Mutating a nanobody against a Streptomycetaceae DUF3710 protein

The target was a DUF3710 domain-containing protein from Streptomycetaceae.

Target sequence: MEVRLEVADNQAVAATFVQDGSQIQLQAFASTVANLWDDVRREIKEGLLRWASREAVEEIGSLGPELIVPRAGDGEALSFVGSDGPGWFLRGVFSGLAVTPGPARDKFENVFRSTIVVRGDRVLPERAPLVLRLPLDAQIRRR

Starting nanobody, numbered sequentially rather than by an antibody scheme: EVQLVESGGGVVQPGGSLRLSCVASRIKIFLFSNAWYRQTPGNQRDWLATINPFGRSSYADSVKGRFTVSRDNAKNTVYLQMNSLRPEDTALYYCRDGPGRYWGQGTLVTVSS

Here is the predicted structure of the unmutated complex.
Amino acid sequence: MEVRLEVADNQAVAATFVQDGSQIQLQAFASTVANLWDDVRREIKEGLLRWASREAVEEIGSLGPELIVPRAGDGEALSFVGSDGPGWFLRGVFSGLAVTPGPARDKFENVFRSTIVVRGDRVLPERAPLVLRLPLDAQIRRR
Amino acid sequence: EVQLVESGGGVVQPGGSLRLSCVASRIKIFLFSNAWYRQTPGNQRDWLATINPFGRSSYADSVKGRFTVSRDNAKNTVYLQMNSLRPEDTALYYCRDGPGRYWGQGTLVTVSS
Repeated sequence: MEVRLEVADNQAVAATFVQDGSQIQLQAFASTVANLWDDVRREIKEGLLRWASREAVEEIGSLGPELIVPRAGDGEALSFVGSDGPGWFLRGVFSGLAVTPGPARDKFENVFRSTIVVRGDRVLPERAPLVLRLPLDAQIRRR
Repeated sequence: EVQLVESGGGVVQPGGSLRLSCVASRIKIFLFSNAWYRQTPGNQRDWLATINPFGRSSYADSVKGRFTVSRDNAKNTVYLQMNSLRPEDTALYYCRDGPGRYWGQGTLVTVSS
């Protein structure tokens, strides 16, 4: 499984894990609320209607509440998951075969579960980006 | 396929300003982070600025206070406002999509007396 890093201020603020044309993108954010995923999920759904004329379906998956965006026109299918932790929120975005249940999805769900959010004790604005700690066996690609 | 088209580059005097645009197709920028990079010949692309899905921005030290990243979700466009330009800002400027799969062709900024 290959990993691509998005670097901001010399720190990895997003990671995309890629295998066989499927991927999950991970990002973490500072949070002062216990249920930021609920708010973010509503905002994504509203934004899809407003700016993309696309509907999304809410379901309960193995990672908790999930927002599924079916393929429409030339817009690819996506799935959004989230996890709230102490002072942080982790978001995952699946694409390709990983959007639906199956072996490809299972591999990327394991990545989501094993990702460590480096929060620290710094005072940060709500939804400020946080650094991710990657699984040790991931190959890193900087471009 | 996702396409990113940068524009707004040109020749400007030191201390001048430019506004770069990046229009995205087939991907909705509000769902992802978007970033600006620049490159000089023979060097790696340098990160400049990122705007996250929630509208929070971050900047490289070399441009902090001079450059501002923003976006217009209705136009599916990311902007880079560049003020107080210096000769060392001369470069080819790129935007990158949130998943990191695609680059634009770049827009050239030349800062010279």

All structures and outcomes described here were predicted by a model rather than measured, and real binding may differ.

With F to W at position 54, in CDR2, the binder's predicted association with the target deteriorated sharply. In the starting design, which served as the first reference, F54 lay against target F29, V40 and R127. The mutant could not be placed reliably on the target, so the explanation is an inference: tryptophan's double ring may have been too bulky for this site.

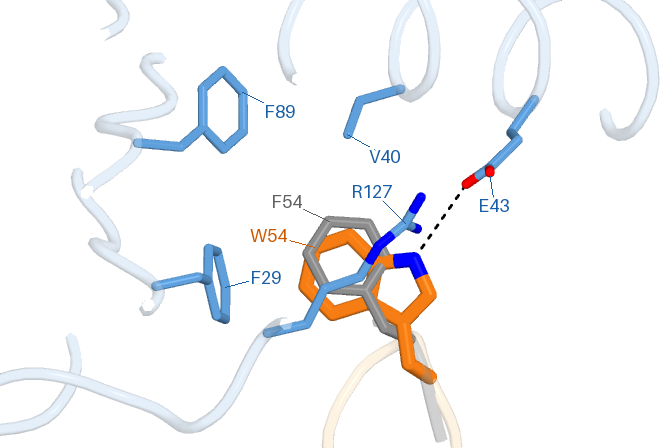
F to W at binder position 54, with the old side chain gray, the new one orange, and target residues including F29, V40 and R127 blue. Dashes in these pictures mark polar contacts in a single prediction; a bond that most other predictions lack is treated as absent in the text.

With L to F at position 31 and G to D at position 98, predicted binding went far down. Binder L31, in CDR1, had touched target F80 and made a backbone hydrogen bond to target R91, while G98, in CDR3, had made one to target Q25. The model found no dependable arrangement for this mutant, and either the larger ring or the replacement of a flexible glycine could have been responsible.

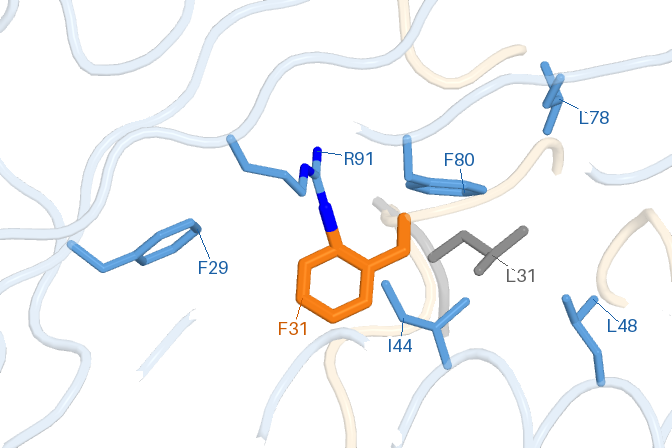
L to F at binder position 31, near target I44, F80 and R91.

Introduced into the reference, F to P at position 32 and R to S at position 101 produced a large loss in predicted binding. Binder F32 had rested on target V93, whereas R101 only grazed target R4 and Q23. Proline removes the aromatic ring and constrains the backbone, which might have disturbed CDR1, but the mutant's placement was uncertain and the two effects could not be separated.

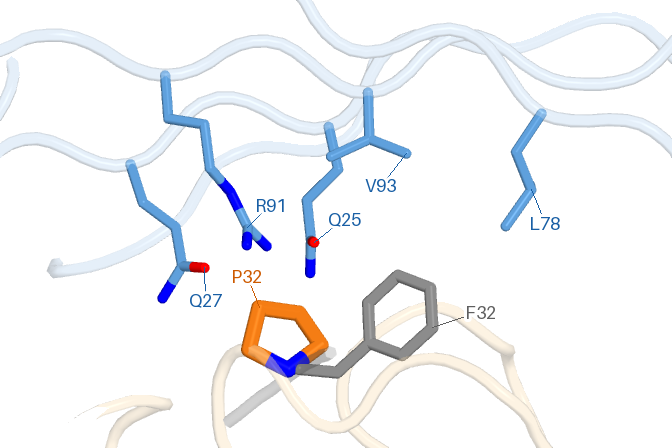
F to P at binder position 32, overlaid on the reference pose near target Q25, R91 and V93.

Given F to L at position 32 and R to M at position 96, the model expected greatly diminished binding. No trustworthy complex emerged. Leucine may have been a poor substitute for the ring against target V93. Binder R96 had no consistent contact with the target, so any effect from it was probably indirect, perhaps through the shape of CDR3.

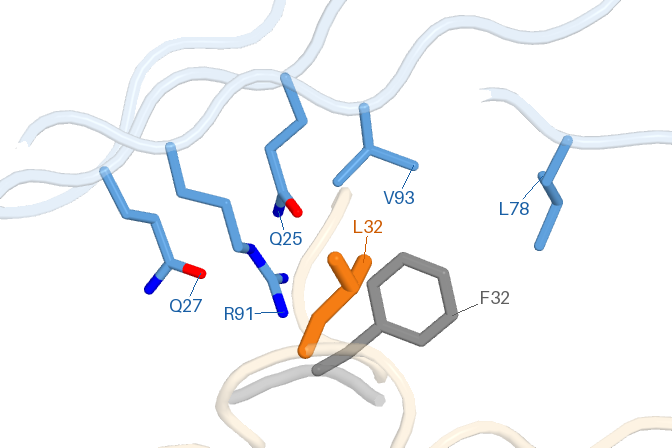
F to L at binder position 32, overlaid on the reference pose near target L78, R91 and V93.

The binder carrying R to Y at position 56 was predicted to outperform the reference. In CDR2, R56 had hydrogen-bonded to the backbone of target E126. Tyrosine gave up that bond and lay against P125, A128 and P129 of the same target loop, whose prolines and alanine plausibly offered a good nonpolar bed for a ring. Binder R101 also gained a salt bridge with target E76. This mutant became the reference.

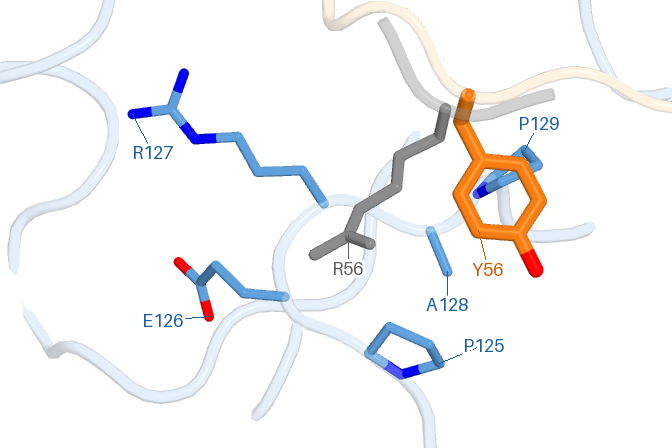
R to Y at binder position 56, beside target residues P125 to P129.

With L to W at position 31 and Y to K at position 59, the modelled association deteriorated. Binder L31 had contacted target I44 and F80, with a backbone hydrogen bond to R91. W31 instead met target E43, I44 and G47 along a helix, and K59 just brushed target A8, where Y59 had made no lasting contact. The whole binder shifted: its F32 reached target L78 and F80 and its W47 bonded to target E6, but its P53 left target F29 and its N73 left target W51. Making room for tryptophan may have forced this move.

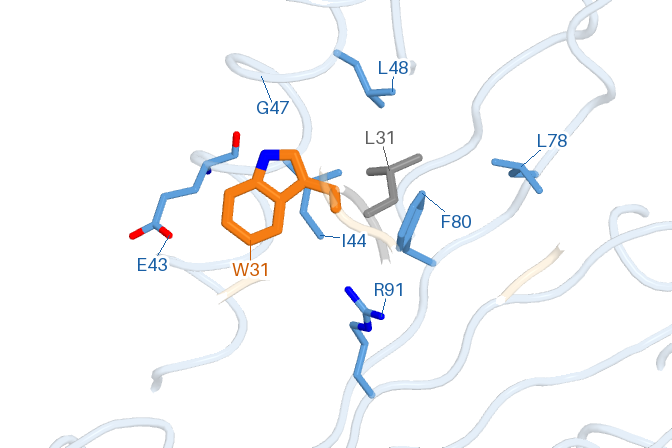
L to W at binder position 31, near target E43, I44, G47 and F80.

With F to H at position 32, predicted binding went down. Binder H32 lost the contact with target V93 and only skimmed target Q25 and R91. As a lone mutation, it showed that position 32 mattered in this reference, probably because a smaller, more polar ring was a poorer partner for valine.

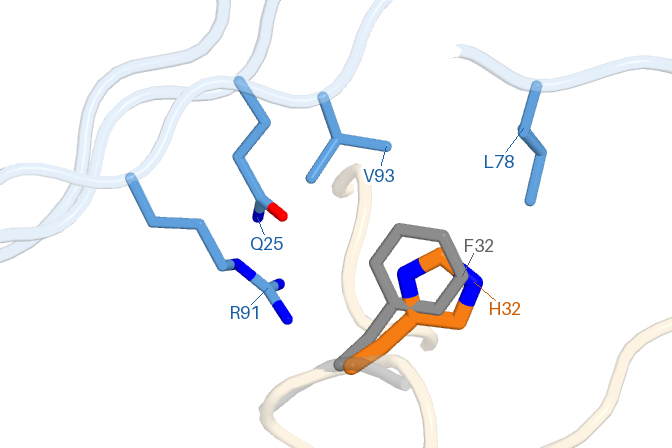
F to H at binder position 32, near target Q25, R91 and V93.

Introduced into the reference, P to F at position 53 and P to D at position 99 produced a gain in predicted binding. Binder P53 had touched target F29, whereas F53 reached target V40, I44 and R91, and neighbouring F54 added target L36 and F89. In CDR3, D99 lost proline's backbone hydrogen bond to target T16 and sat close to the similarly charged target E76. Fuller hydrophobic packing by CDR2 was therefore the likelier source of the gain, though the pairing left this unproven. Both mutations were carried forward.

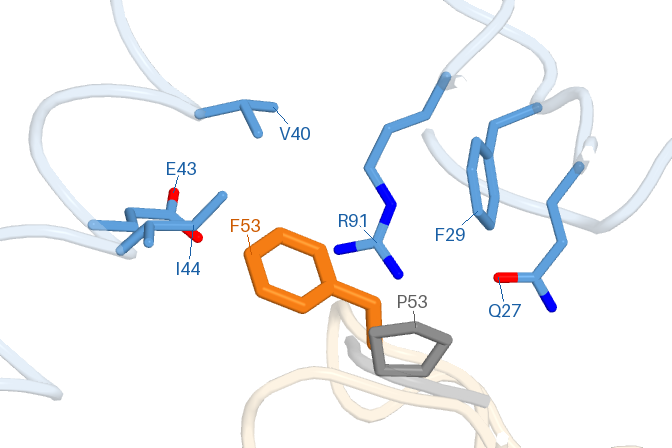
P to F at binder position 53, near target F29, V40, I44 and R91.

Given F to K at position 54 and Y to V at position 56, the model expected much weaker binding. Binder F54 had been surrounded by target F29, L36, V40, F89 and R127, while Y56 covered the target loop from P125 to P129. The mutant had no convincing placement. A charge in a mostly hydrophobic pocket and a shorter side chain on the loop could both have been costly.

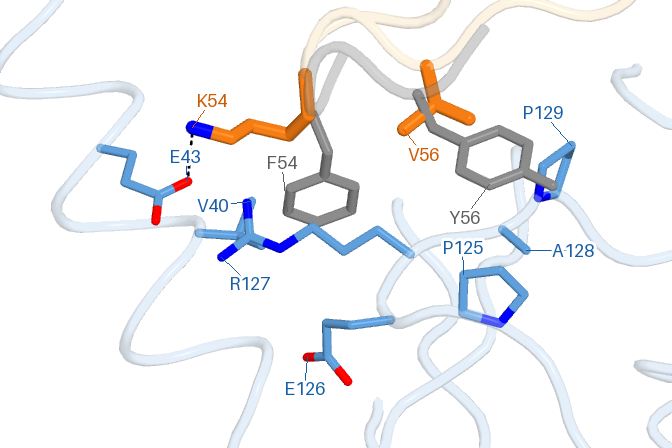
F to K at binder position 54 and Y to V at position 56, near target V40 and P125 to P129.

The binder carrying R to T at position 26 and D to E at position 99 roughly matched the reference in predicted binding. In CDR1, T26 gave up only a glancing contact with target D74. E99 exchanged aspartate's closeness to target E76 for a hydrogen bond to target Q23 and a backbone one to target R4. Binder F32 regained target V93, while binder K28 lost a bond to the backbone of target W51. These changes may have offset one another, and neither mutation was kept.

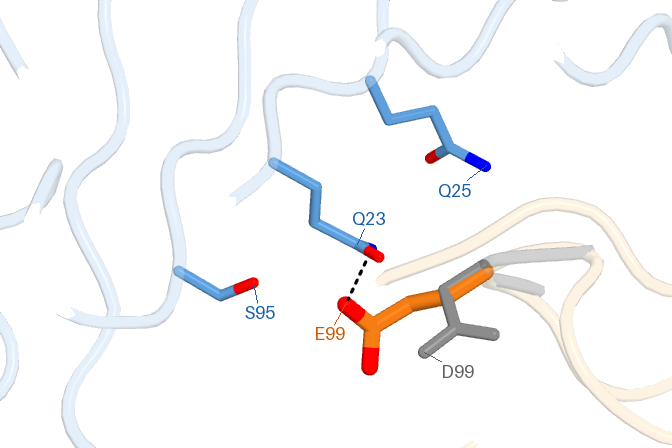
D to E at binder position 99, near target Q23, Q25 and S95.

With F to H at position 53 and G to Y at position 98, the computed association weakened. Binder H53 touched target F29 and hydrogen-bonded to target R91, but let go of V40 and I44. Y98 retained the backbone bond to target Q25. Elsewhere, binder N52 lost its hold on target F29 and R127, and binder K28 its bond to target W51. The new polar bond apparently did not repay these losses, although Y98 may have shared the blame.

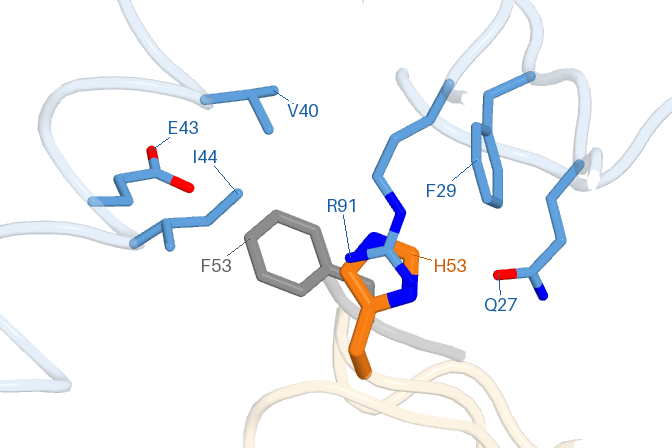
F to H at binder position 53, near target F29, V40, I44 and R91.

With F to V at position 30 and F to K at position 53, predicted binding fell steeply. Both binder rings had leaned on helical target residues, F30 on G47, L48 and W51, and F53 on V40 and I44. The model could not settle on a complex. Shrinking one side chain and charging the other plausibly removed two hydrophobic anchors at once.

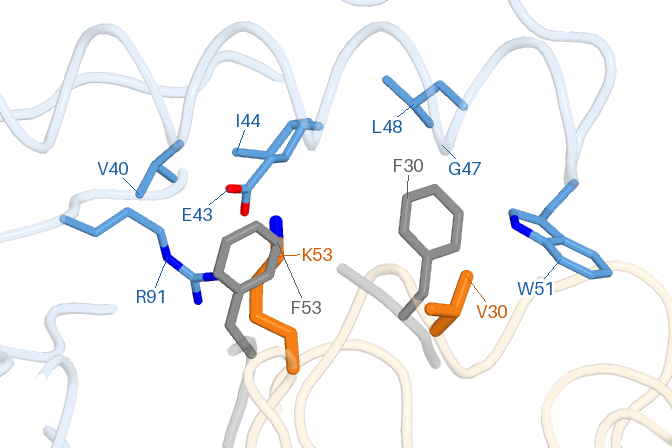
F to K at binder position 53 and F to V at position 30, near target V40, I44, L48 and W51.

Introduced alone, F to S at position 53 produced a loss in predicted binding. The small, polar serine no longer reached target V40 or I44 and made only faint contact with target F29 and R91. Binder F54 also lost target L36, and binder Y56 lost target R127. This isolated the value of F53 and suggested that its ring helped seat the rest of CDR2.

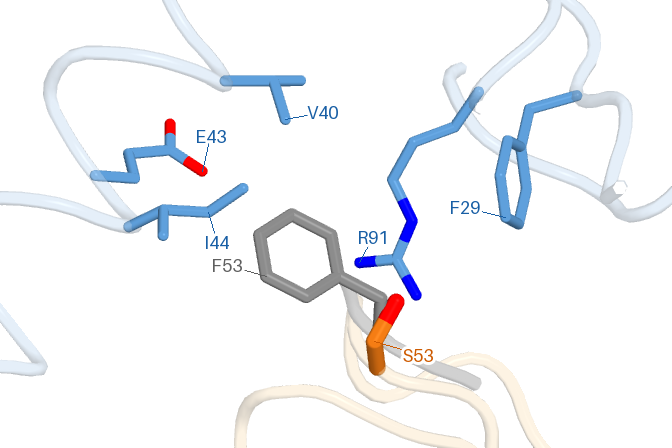
F to S at binder position 53, near target F29, V40, I44 and R91.

Given F to Y at position 53 and F to V at position 54, the model expected severely diminished binding. Binder Y53 left target V40 and I44 for Q27 and F29 and, like histidine, hydrogen-bonded to target R91. V54 kept target F29 and R127 but lost L36, V40 and F89. Both positions had thus withdrawn from the hydrophobic helical residues, which probably explained the decline.

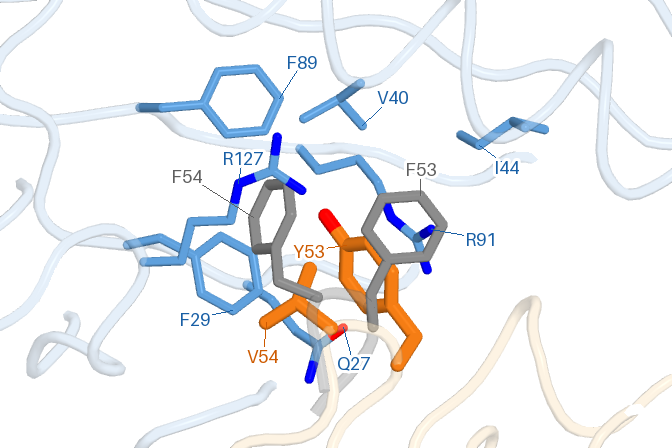
F to Y at binder position 53 and F to V at position 54, near target F29, V40, F89 and R91.

The binder carrying F to Q at position 54 was predicted to underperform the reference. Glutamine kept only target R127, losing F29, L36, V40 and F89, and binder F53 traded target I44 for F29. In CDR3, D99 gained contact with target Q25 and a hydrogen bond to Q27, and R101 moved away from target R4. These adjustments evidently did not make up for a polar amide at a hydrophobic site.

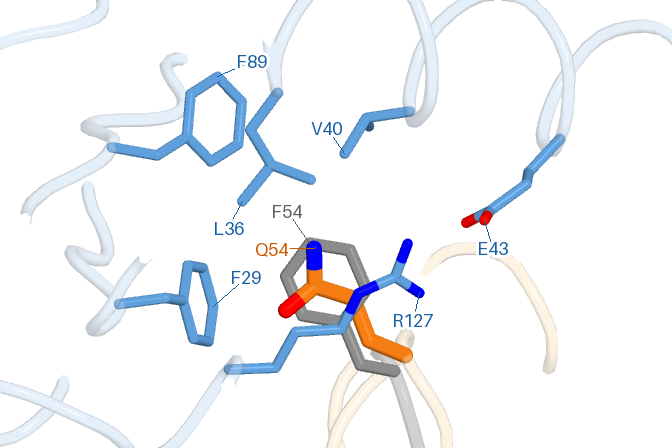
F to Q at binder position 54, near target F29, V40, F89 and R127.

With N to Y at position 52 and F to L at position 54, the predicted association improved. Binder N52 had touched target F29 and bonded to the backbone of target R127, whereas Y52 lay against the nonpolar target V13 and P129. L54 held target F29, V40, F89 and R127, losing only L36, so leucine seemed long and hydrophobic enough for the pocket. Binder F53 added target F29, and binder D99 formed a salt bridge with target R91. Binder Y56 lost target R127, and binder R101 left the similarly charged target R4. Neither mutation could be credited alone, and both were kept.

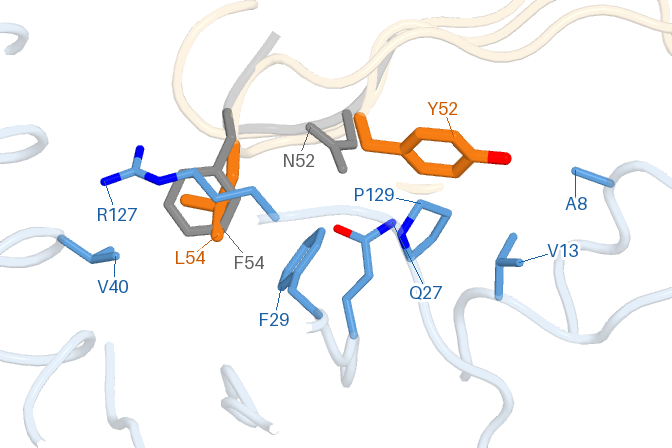
F to L at binder position 54 and N to Y at position 52, near target V13, F29, V40 and P129.

That mutant was the best design overall, with far better predicted binding than the start. It carried N to Y at position 52, P to F at 53, F to L at 54, R to Y at 56 and P to D at 99.

Final sequence: EVQLVESGGGVVQPGGSLRLSCVASRIKIFLFSNAWYRQTPGNQRDWLATIYFLGYSSYADSVKGRFTVSRDNAKNTVYLQMNSLRPEDTALYYCRDGDGRYWGQGTLVTVSS

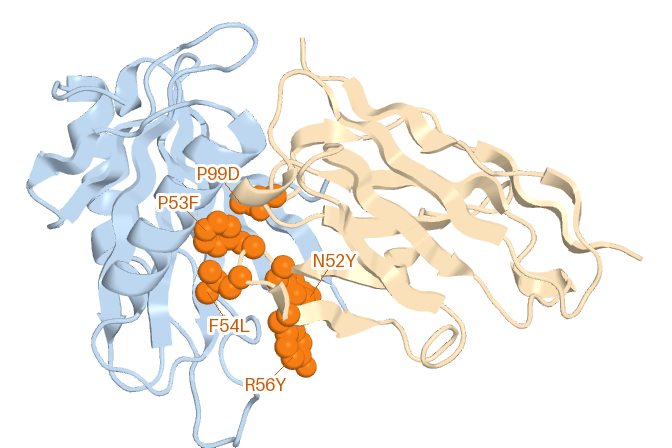
The final complex, with the target pale blue, the binder pale orange and the side chains that differ from the start as orange spheres.

Against this target, the predictions favored a hydrophobic, aromatic CDR2. Binder position 53 did best with phenylalanine reaching target V40 and I44, and position 54 with leucine or phenylalanine among target F29, V40 and F89. Tyrosine at 56 suited the target loop from P125 to P129, as did tyrosine at 52, tested only alongside L54. In CDR1, the predictions favored keeping F30 against target L48 and W51, L31 against target F80, and F32, although its contact with target V93 came and went. Polar contacts completed the interface, with hydrogen bonds from binder S33 to target Q27 and from the G98 backbone to target Q25, and salt bridges from binder D99 and R101 to target R91 and E76, respectively.

On the evidence of single mutations, the predictions disfavored tryptophan or glutamine at binder position 54, serine at 53 and histidine at 32. Paired mutations argued less firmly against aromatic rings at 31, polar rings at 53, lysine at 53 or 54, and valine at 30, 54 or 56. Across these mutants, well-fitted nonpolar contact by CDR2 appeared to be worth more than an extra hydrogen bond.